Mutations at the interface between a nanobody and a B12-binding domain

The target was a bacterial B12-binding domain-containing protein: MTAKARPKVIMAKLGLDGHSNGLRIVSKWLQDAGFTVVYLGLYNTAEGIIKAAREEDARIIGCSFLEGAHLYYVRRLAALARKYKMEDIRLVVGGTIPPGDVARLKKLGVCEVFTPGTPRSTIIAGLKALS

The starting nanobody, numbered sequentially along its chain, was: QVQLVESGGGLVQAGGSLRLSCAASGFTLSDYDTAWYRQAPGKEREWVAAIFTKGNRTKYADSVKGRFTISRDNAKNTVYLQMNSLKPEDTAVYYCYVENENEYWGQGTQVTVSA

All structures and binding effects described here came from computation, not from experiment.

The first mutant, E103R, ranked worse than the starting design, which served as the baseline. Glu103, in the binder's CDR3 loop, had lain against target Tyr72 and Tyr73, hydrogen-bonded to Tyr72 and formed a salt bridge with Arg76. The mutant could not be placed reliably on the target, but arginine would plausibly be repelled by Arg76.

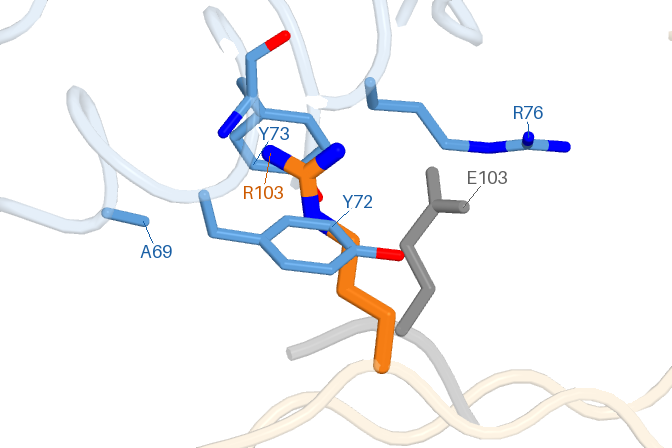
E103R overlaid on the baseline pose, with the old side chain in gray, the new one in orange and target Ala69, Tyr72, Tyr73 and Arg76 in blue. Here and below, any dashes link polar atoms that lie close in one sampled model; some don't hold up in repeat predictions, and the text doesn't count them.

E99Q+E103A also scored below the baseline. Glu99 in CDR3 had contacted target Leu16 and hydrogen-bonded to its backbone and to Tyr73. Glutamine can form similar bonds, whereas alanine lacks the reach and charge of Glu103. With no dependable model of the complex, however, neither mutation could be blamed alone.

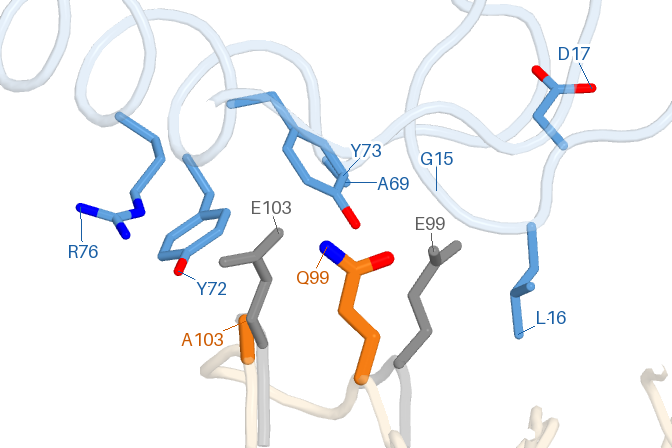
E99Q+E103A overlaid on the baseline pose, near target Leu16, Tyr72, Tyr73 and Arg76.

Predicted binding was reduced by E103D, and the pose was uncertain. Aspartate kept the negative charge on a side chain shorter by one methylene group. This suggested that charge alone was insufficient, and that glutamate's length helped it fit against the target's helical Tyr72 and Tyr73.

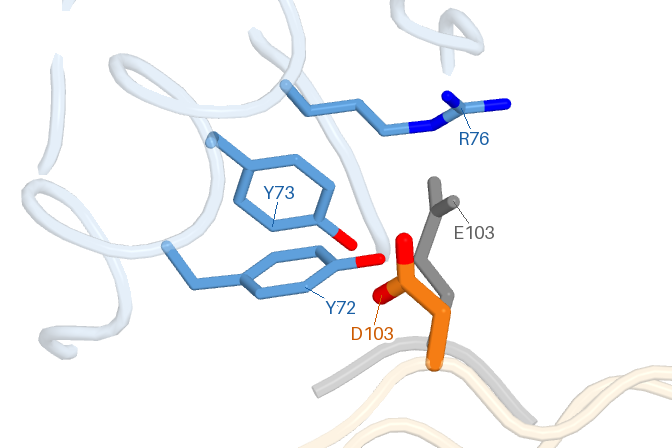
E103D on the baseline pose, beside target Tyr72, Tyr73 and Arg76.

The CDR2 mutation F52W had a negative predicted effect. Phe52 had made a hydrophobic contact with Leu16, in a target loop. No trustworthy contacts emerged for tryptophan, whose larger ring may have fitted this space poorly.

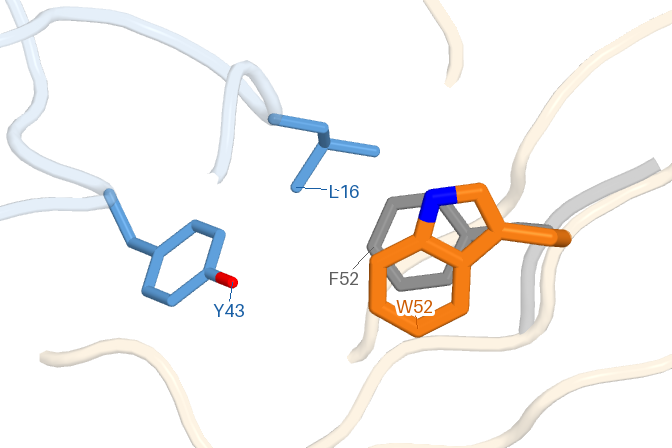
F52W on the baseline pose, with target Leu16 and Tyr43.

The double mutant N102F+E103W ranked lower. Both original CDR3 residues had rested against target Tyr72. Aromatic replacements could in principle stack on a tyrosine, but no convincing complex resulted. Loss of Glu103 was a possible cause, given the single mutants there, while the effect of Phe102 remained unknown.

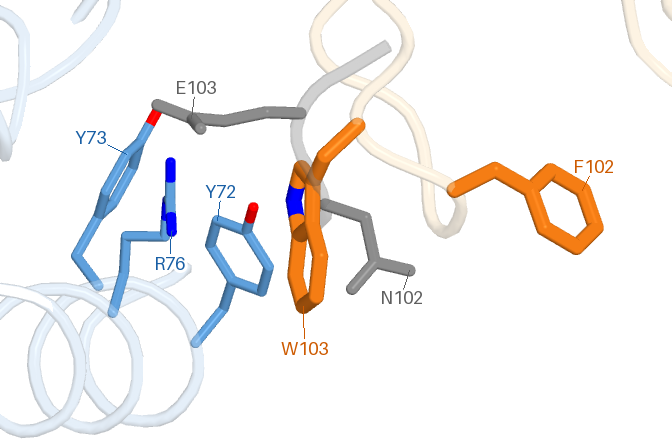
N102F+E103W superimposed on the baseline pose, with target Tyr72, Tyr73 and Arg76.

F52L+E101L scored below the baseline. It exchanged the ring against target Leu16 for a smaller, branched side chain, and removed a CDR3 charge that had only grazed target Tyr72. The new contacts were unresolved, and the two effects could not be separated.

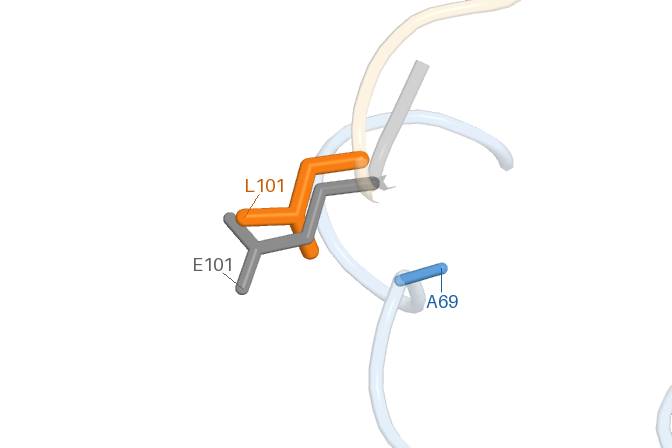
The E101L mutation on the baseline pose, near target Ala69.

With D33E, in CDR1, predicted binding was reduced. Asp33 already lay close to a like charge on target Glu67. A longer acid might have increased the repulsion, although the pose was too uncertain to show this.

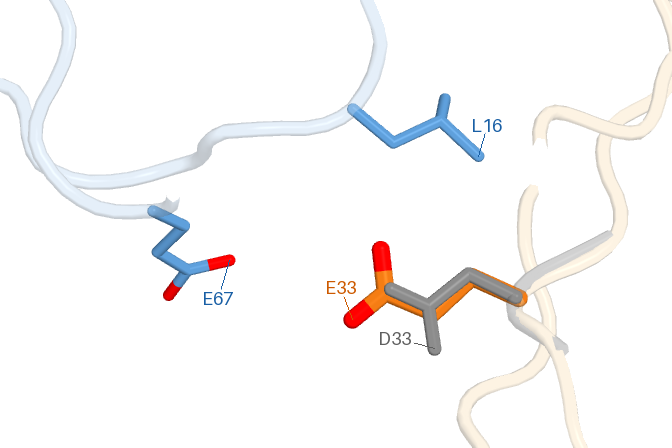
D33E overlaid on the baseline pose, with target Leu16 and Glu67.

T34P+E101G ranked worse. Thr34 in CDR1 and Glu101 had made only marginal contact with target Leu16 and Tyr72, respectively, and the mutant had no reliable pose, so contacts explained little. The cause may have lain in the backbone, which proline restricts and glycine loosens.

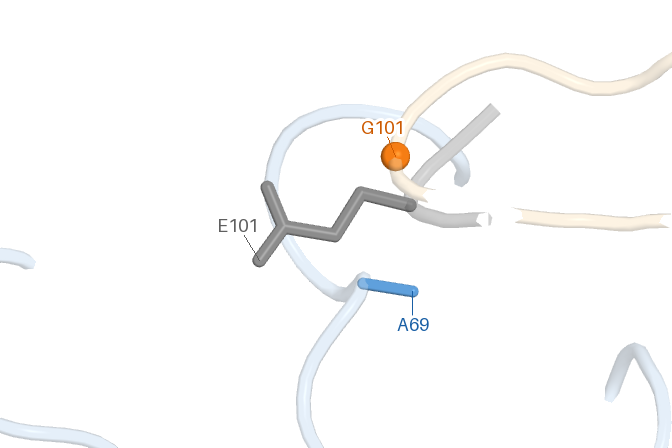
The E101G mutation on the baseline pose, near target Ala69.

The predicted effect of F52R was negative. A flexible, charged side chain replaced the ring beside target Leu16, and its contacts could not be established. Together with F52W, this suggested a preference for a hydrophobic group of about phenylalanine's size.

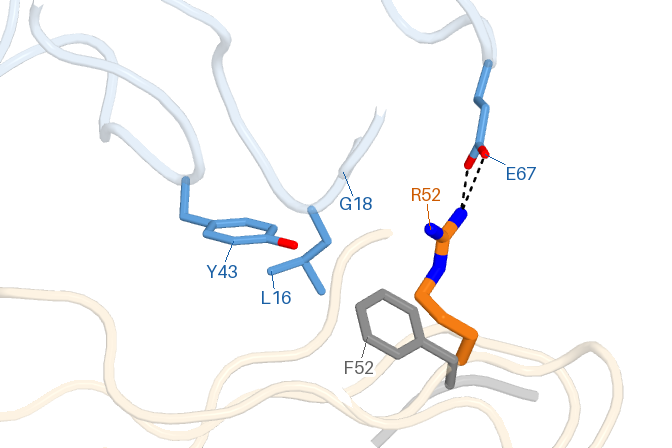
F52R with target Leu16, Gly18, Tyr43 and Glu67.

E101H+N102K ranked better and became the baseline. His101 brushed target Gly68 and Ala69 as well as Tyr72, while Lys102 lay against Tyr72 as asparagine had. These small differences did not clearly explain the gain. A less negative CDR3 may have suited the region around target Glu67, but neither mutation was tested alone.

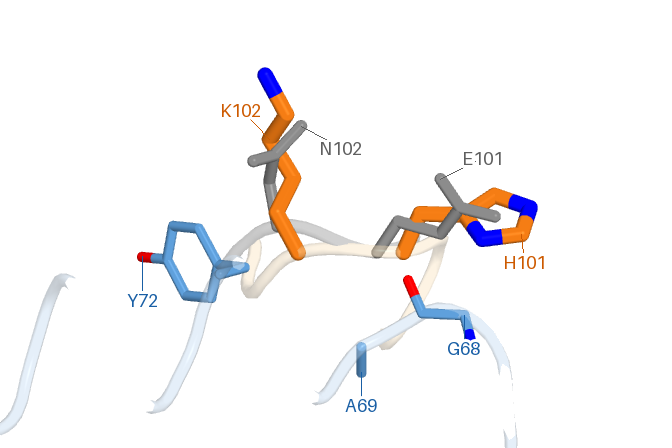
E101H+N102K with target Gly68, Ala69 and Tyr72.

On this background, E99Q improved predicted binding and was carried forward. Gln99 kept the glutamate's contacts with target Gly15 and Leu16, including the bond to the Leu16 backbone, and made a hydrogen bond to Tyr73 that Glu99 lacked in this baseline. An amide both donates and accepts hydrogen bonds, which may have suited these partners. Binder Glu103 also gained a hydrogen bond to Tyr73 but lost its salt bridge to Arg76, so that bridge appeared dispensable. In hindsight, E103A was the likelier liability in E99Q+E103A, though the backgrounds differed.

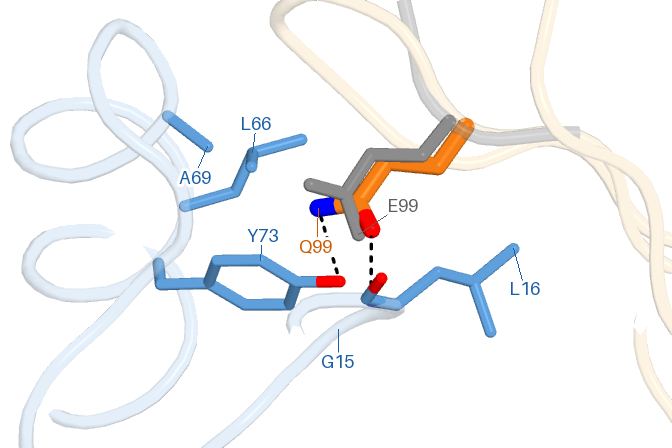
E99Q among target Gly15, Leu16, Leu66, Ala69 and Tyr73.

H101Y left predicted binding essentially unchanged and was not retained. Tyrosine, like histidine, only skimmed target Gly68, Ala69 and Tyr72, consistent with a peripheral position. Elsewhere, binder Gln99 gained contact with target Leu66, and binder Lys59 lost its hydrogen bond to the backbone of target Gly18.

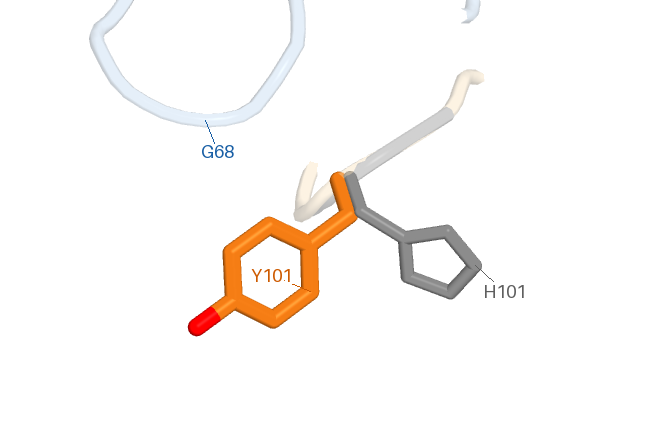
H101Y beside target Gly68.

The CDR2 mutant K59V ranked about level with the baseline, so lysine stayed. Valine gave up the hydrogen bond to the target's Gly18 backbone and made only a glancing contact with Tyr43. That bond therefore seemed to contribute little.

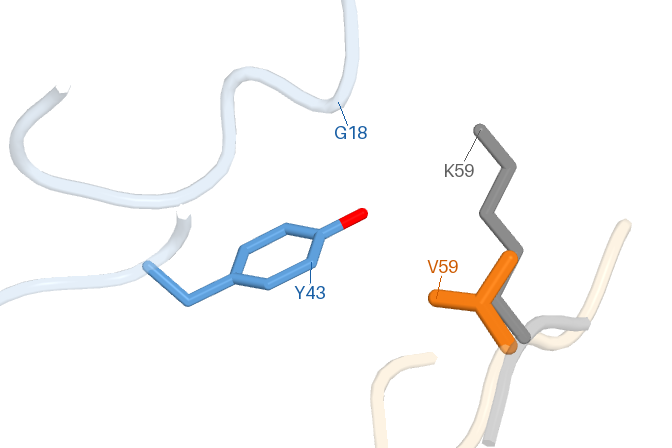
K59V with target Gly18 and Tyr43.

N100Y ranked lower. Asn100 in CDR3 had scarcely reached target Ala69, and tyrosine found no consistent partner. Binder Gln99 lost its packing against target Gly15 and Leu16, and binder Lys59 its bond to Gly18. The bulky ring may thus have acted indirectly, by disturbing its neighbor in the loop.

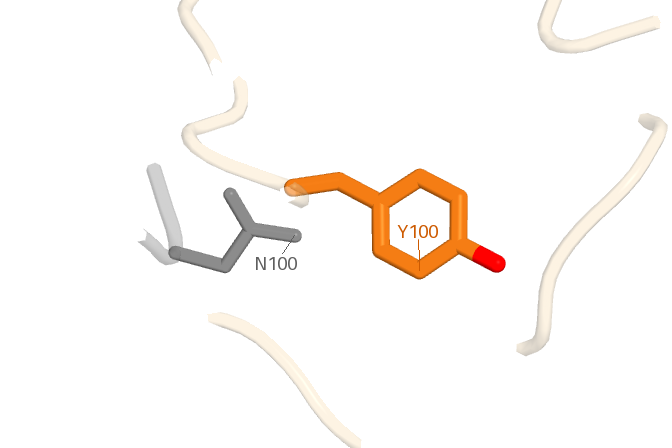
N100Y, with no target residue near enough to be drawn.

N100S had a neutral predicted effect and was not adopted. Serine kept the faint contact with target Ala69. Binder Gln99 lost its packing on target Gly15 but stayed against Leu16, suggesting that a small polar residue disturbed the loop less than tyrosine did.

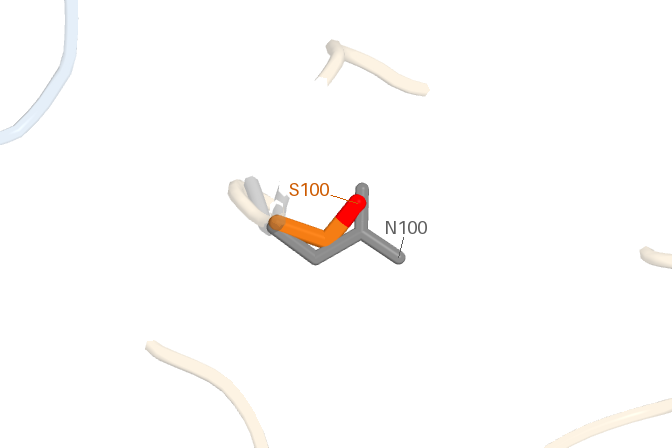
N100S, with no target residue within drawing range.

Y97L, at the base of CDR3, scored above the baseline and replaced it. Leucine preserved the contact with target Leu16 but gave up tyrosine's hydrogen bond to Tyr73. Binder Gln99 gained contact with target Leu66 while losing its packing on Gly15 and its bond to the Leu16 backbone, and the bond from binder Lys59 to Gly18 also disappeared. A better hydrophobic fit may have outweighed these losses, although the contacts alone did not establish it.

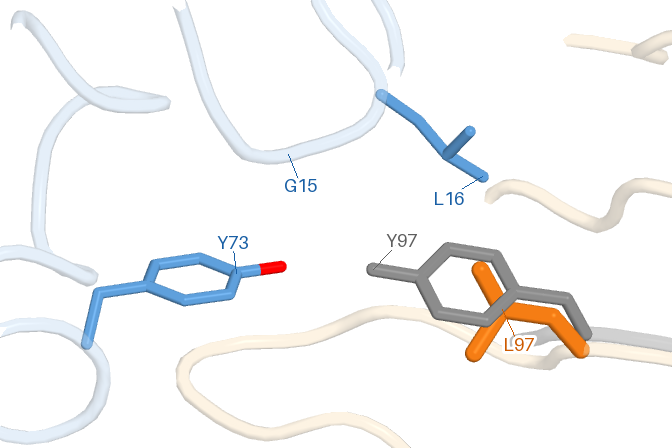
Y97L with target Gly15, Leu16 and Tyr73.

When N100S was tried on the Leu97 baseline, predicted binding was again about unchanged, and Asn100 remained. Both side chains lightly touched target Leu66. Binder Gln99 recovered its bond to the target's Leu16 backbone, while framework Glu44 lost its salt bridge to target Lys51, changes that may have offset each other.

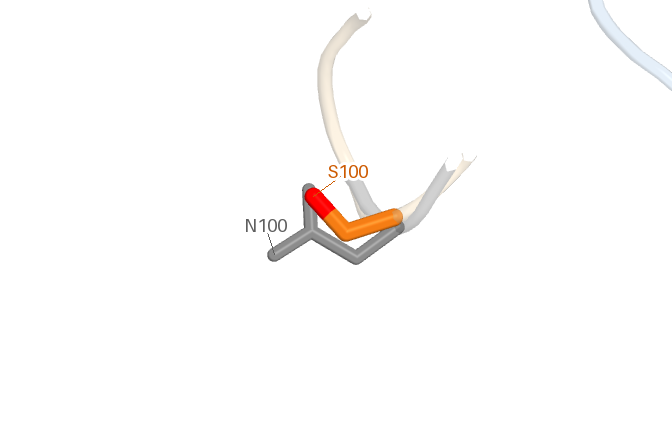
N100S in the Leu97 background, with no target residue close enough to be shown.

The CDR1 mutant A35M ranked far worse. Ala35 had sat directly against target Leu16, and with methionine no credible pose was obtained. The methyl group probably occupied a tight space where a long side chain, even a hydrophobic one, would crowd Leu16.

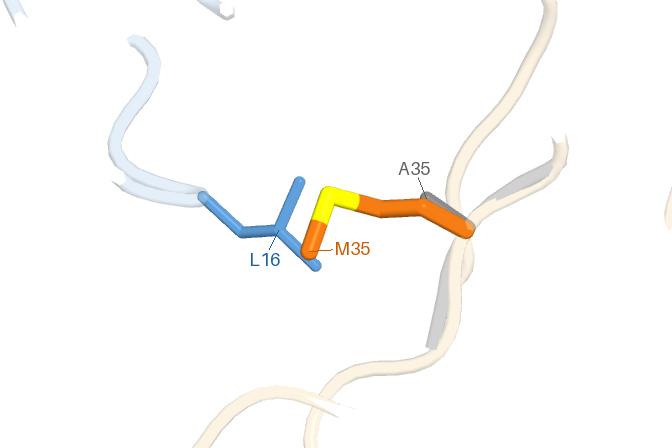
A35M overlaid on the baseline pose, beside target Leu16.

The best design overall, Y97L+E99Q+E101H+N102K, ranked far better than the start and had a confidently predicted interface. Its sequence was: QVQLVESGGGLVQAGGSLRLSCAASGFTLSDYDTAWYRQAPGKEREWVAAIFTKGNRTKYADSVKGRFTISRDNAKNTVYLQMNSLKPEDTAVYYCLVQNHKEYWGQGTQVTVSA

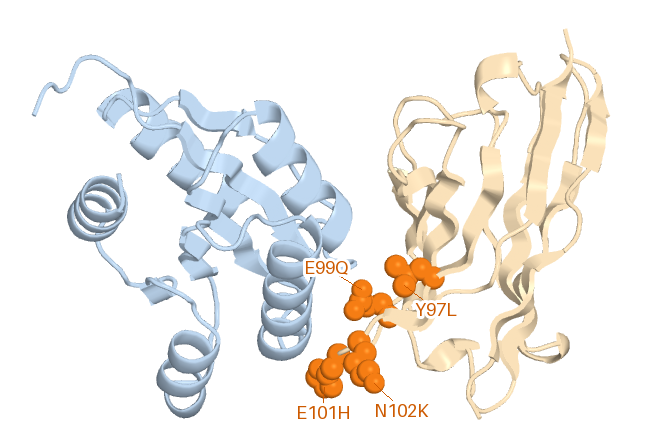
The whole final complex, with the target in pale blue, the binder in pale orange and the side chains that differ from the start as orange spheres.

Taken together, the predictions favored a binder that enclosed target Leu16 with Asp33, Ala35, Phe52, Leu97 and Gln99. Fit appeared to matter most here: a small side chain at 35, phenylalanine at 52, leucine over tyrosine at 97, and a neutral amide at 99 that also reached target Leu66 and hydrogen-bonded to Tyr73. On the target helix, binder Lys102 lay against Tyr72, and a full-length glutamate was favored at 103, contacting both tyrosines and bonding to Tyr73. Framework residues, whose alternatives were untested, completed the interface: Tyr37 bonded to the target's Tyr43 backbone, Trp47 lay against Tyr43, Tyr37 and Trp105 covered target Thr45, and Glu44 paired with target Lys51.

The predictions tolerated valine at binder position 59, serine at 100 and tyrosine at 101, without gain. They disfavored a longer acid at 33, tryptophan or arginine at 52, tyrosine at 100, every tested replacement of Glu103 and, most strongly, the added bulk of methionine at 35.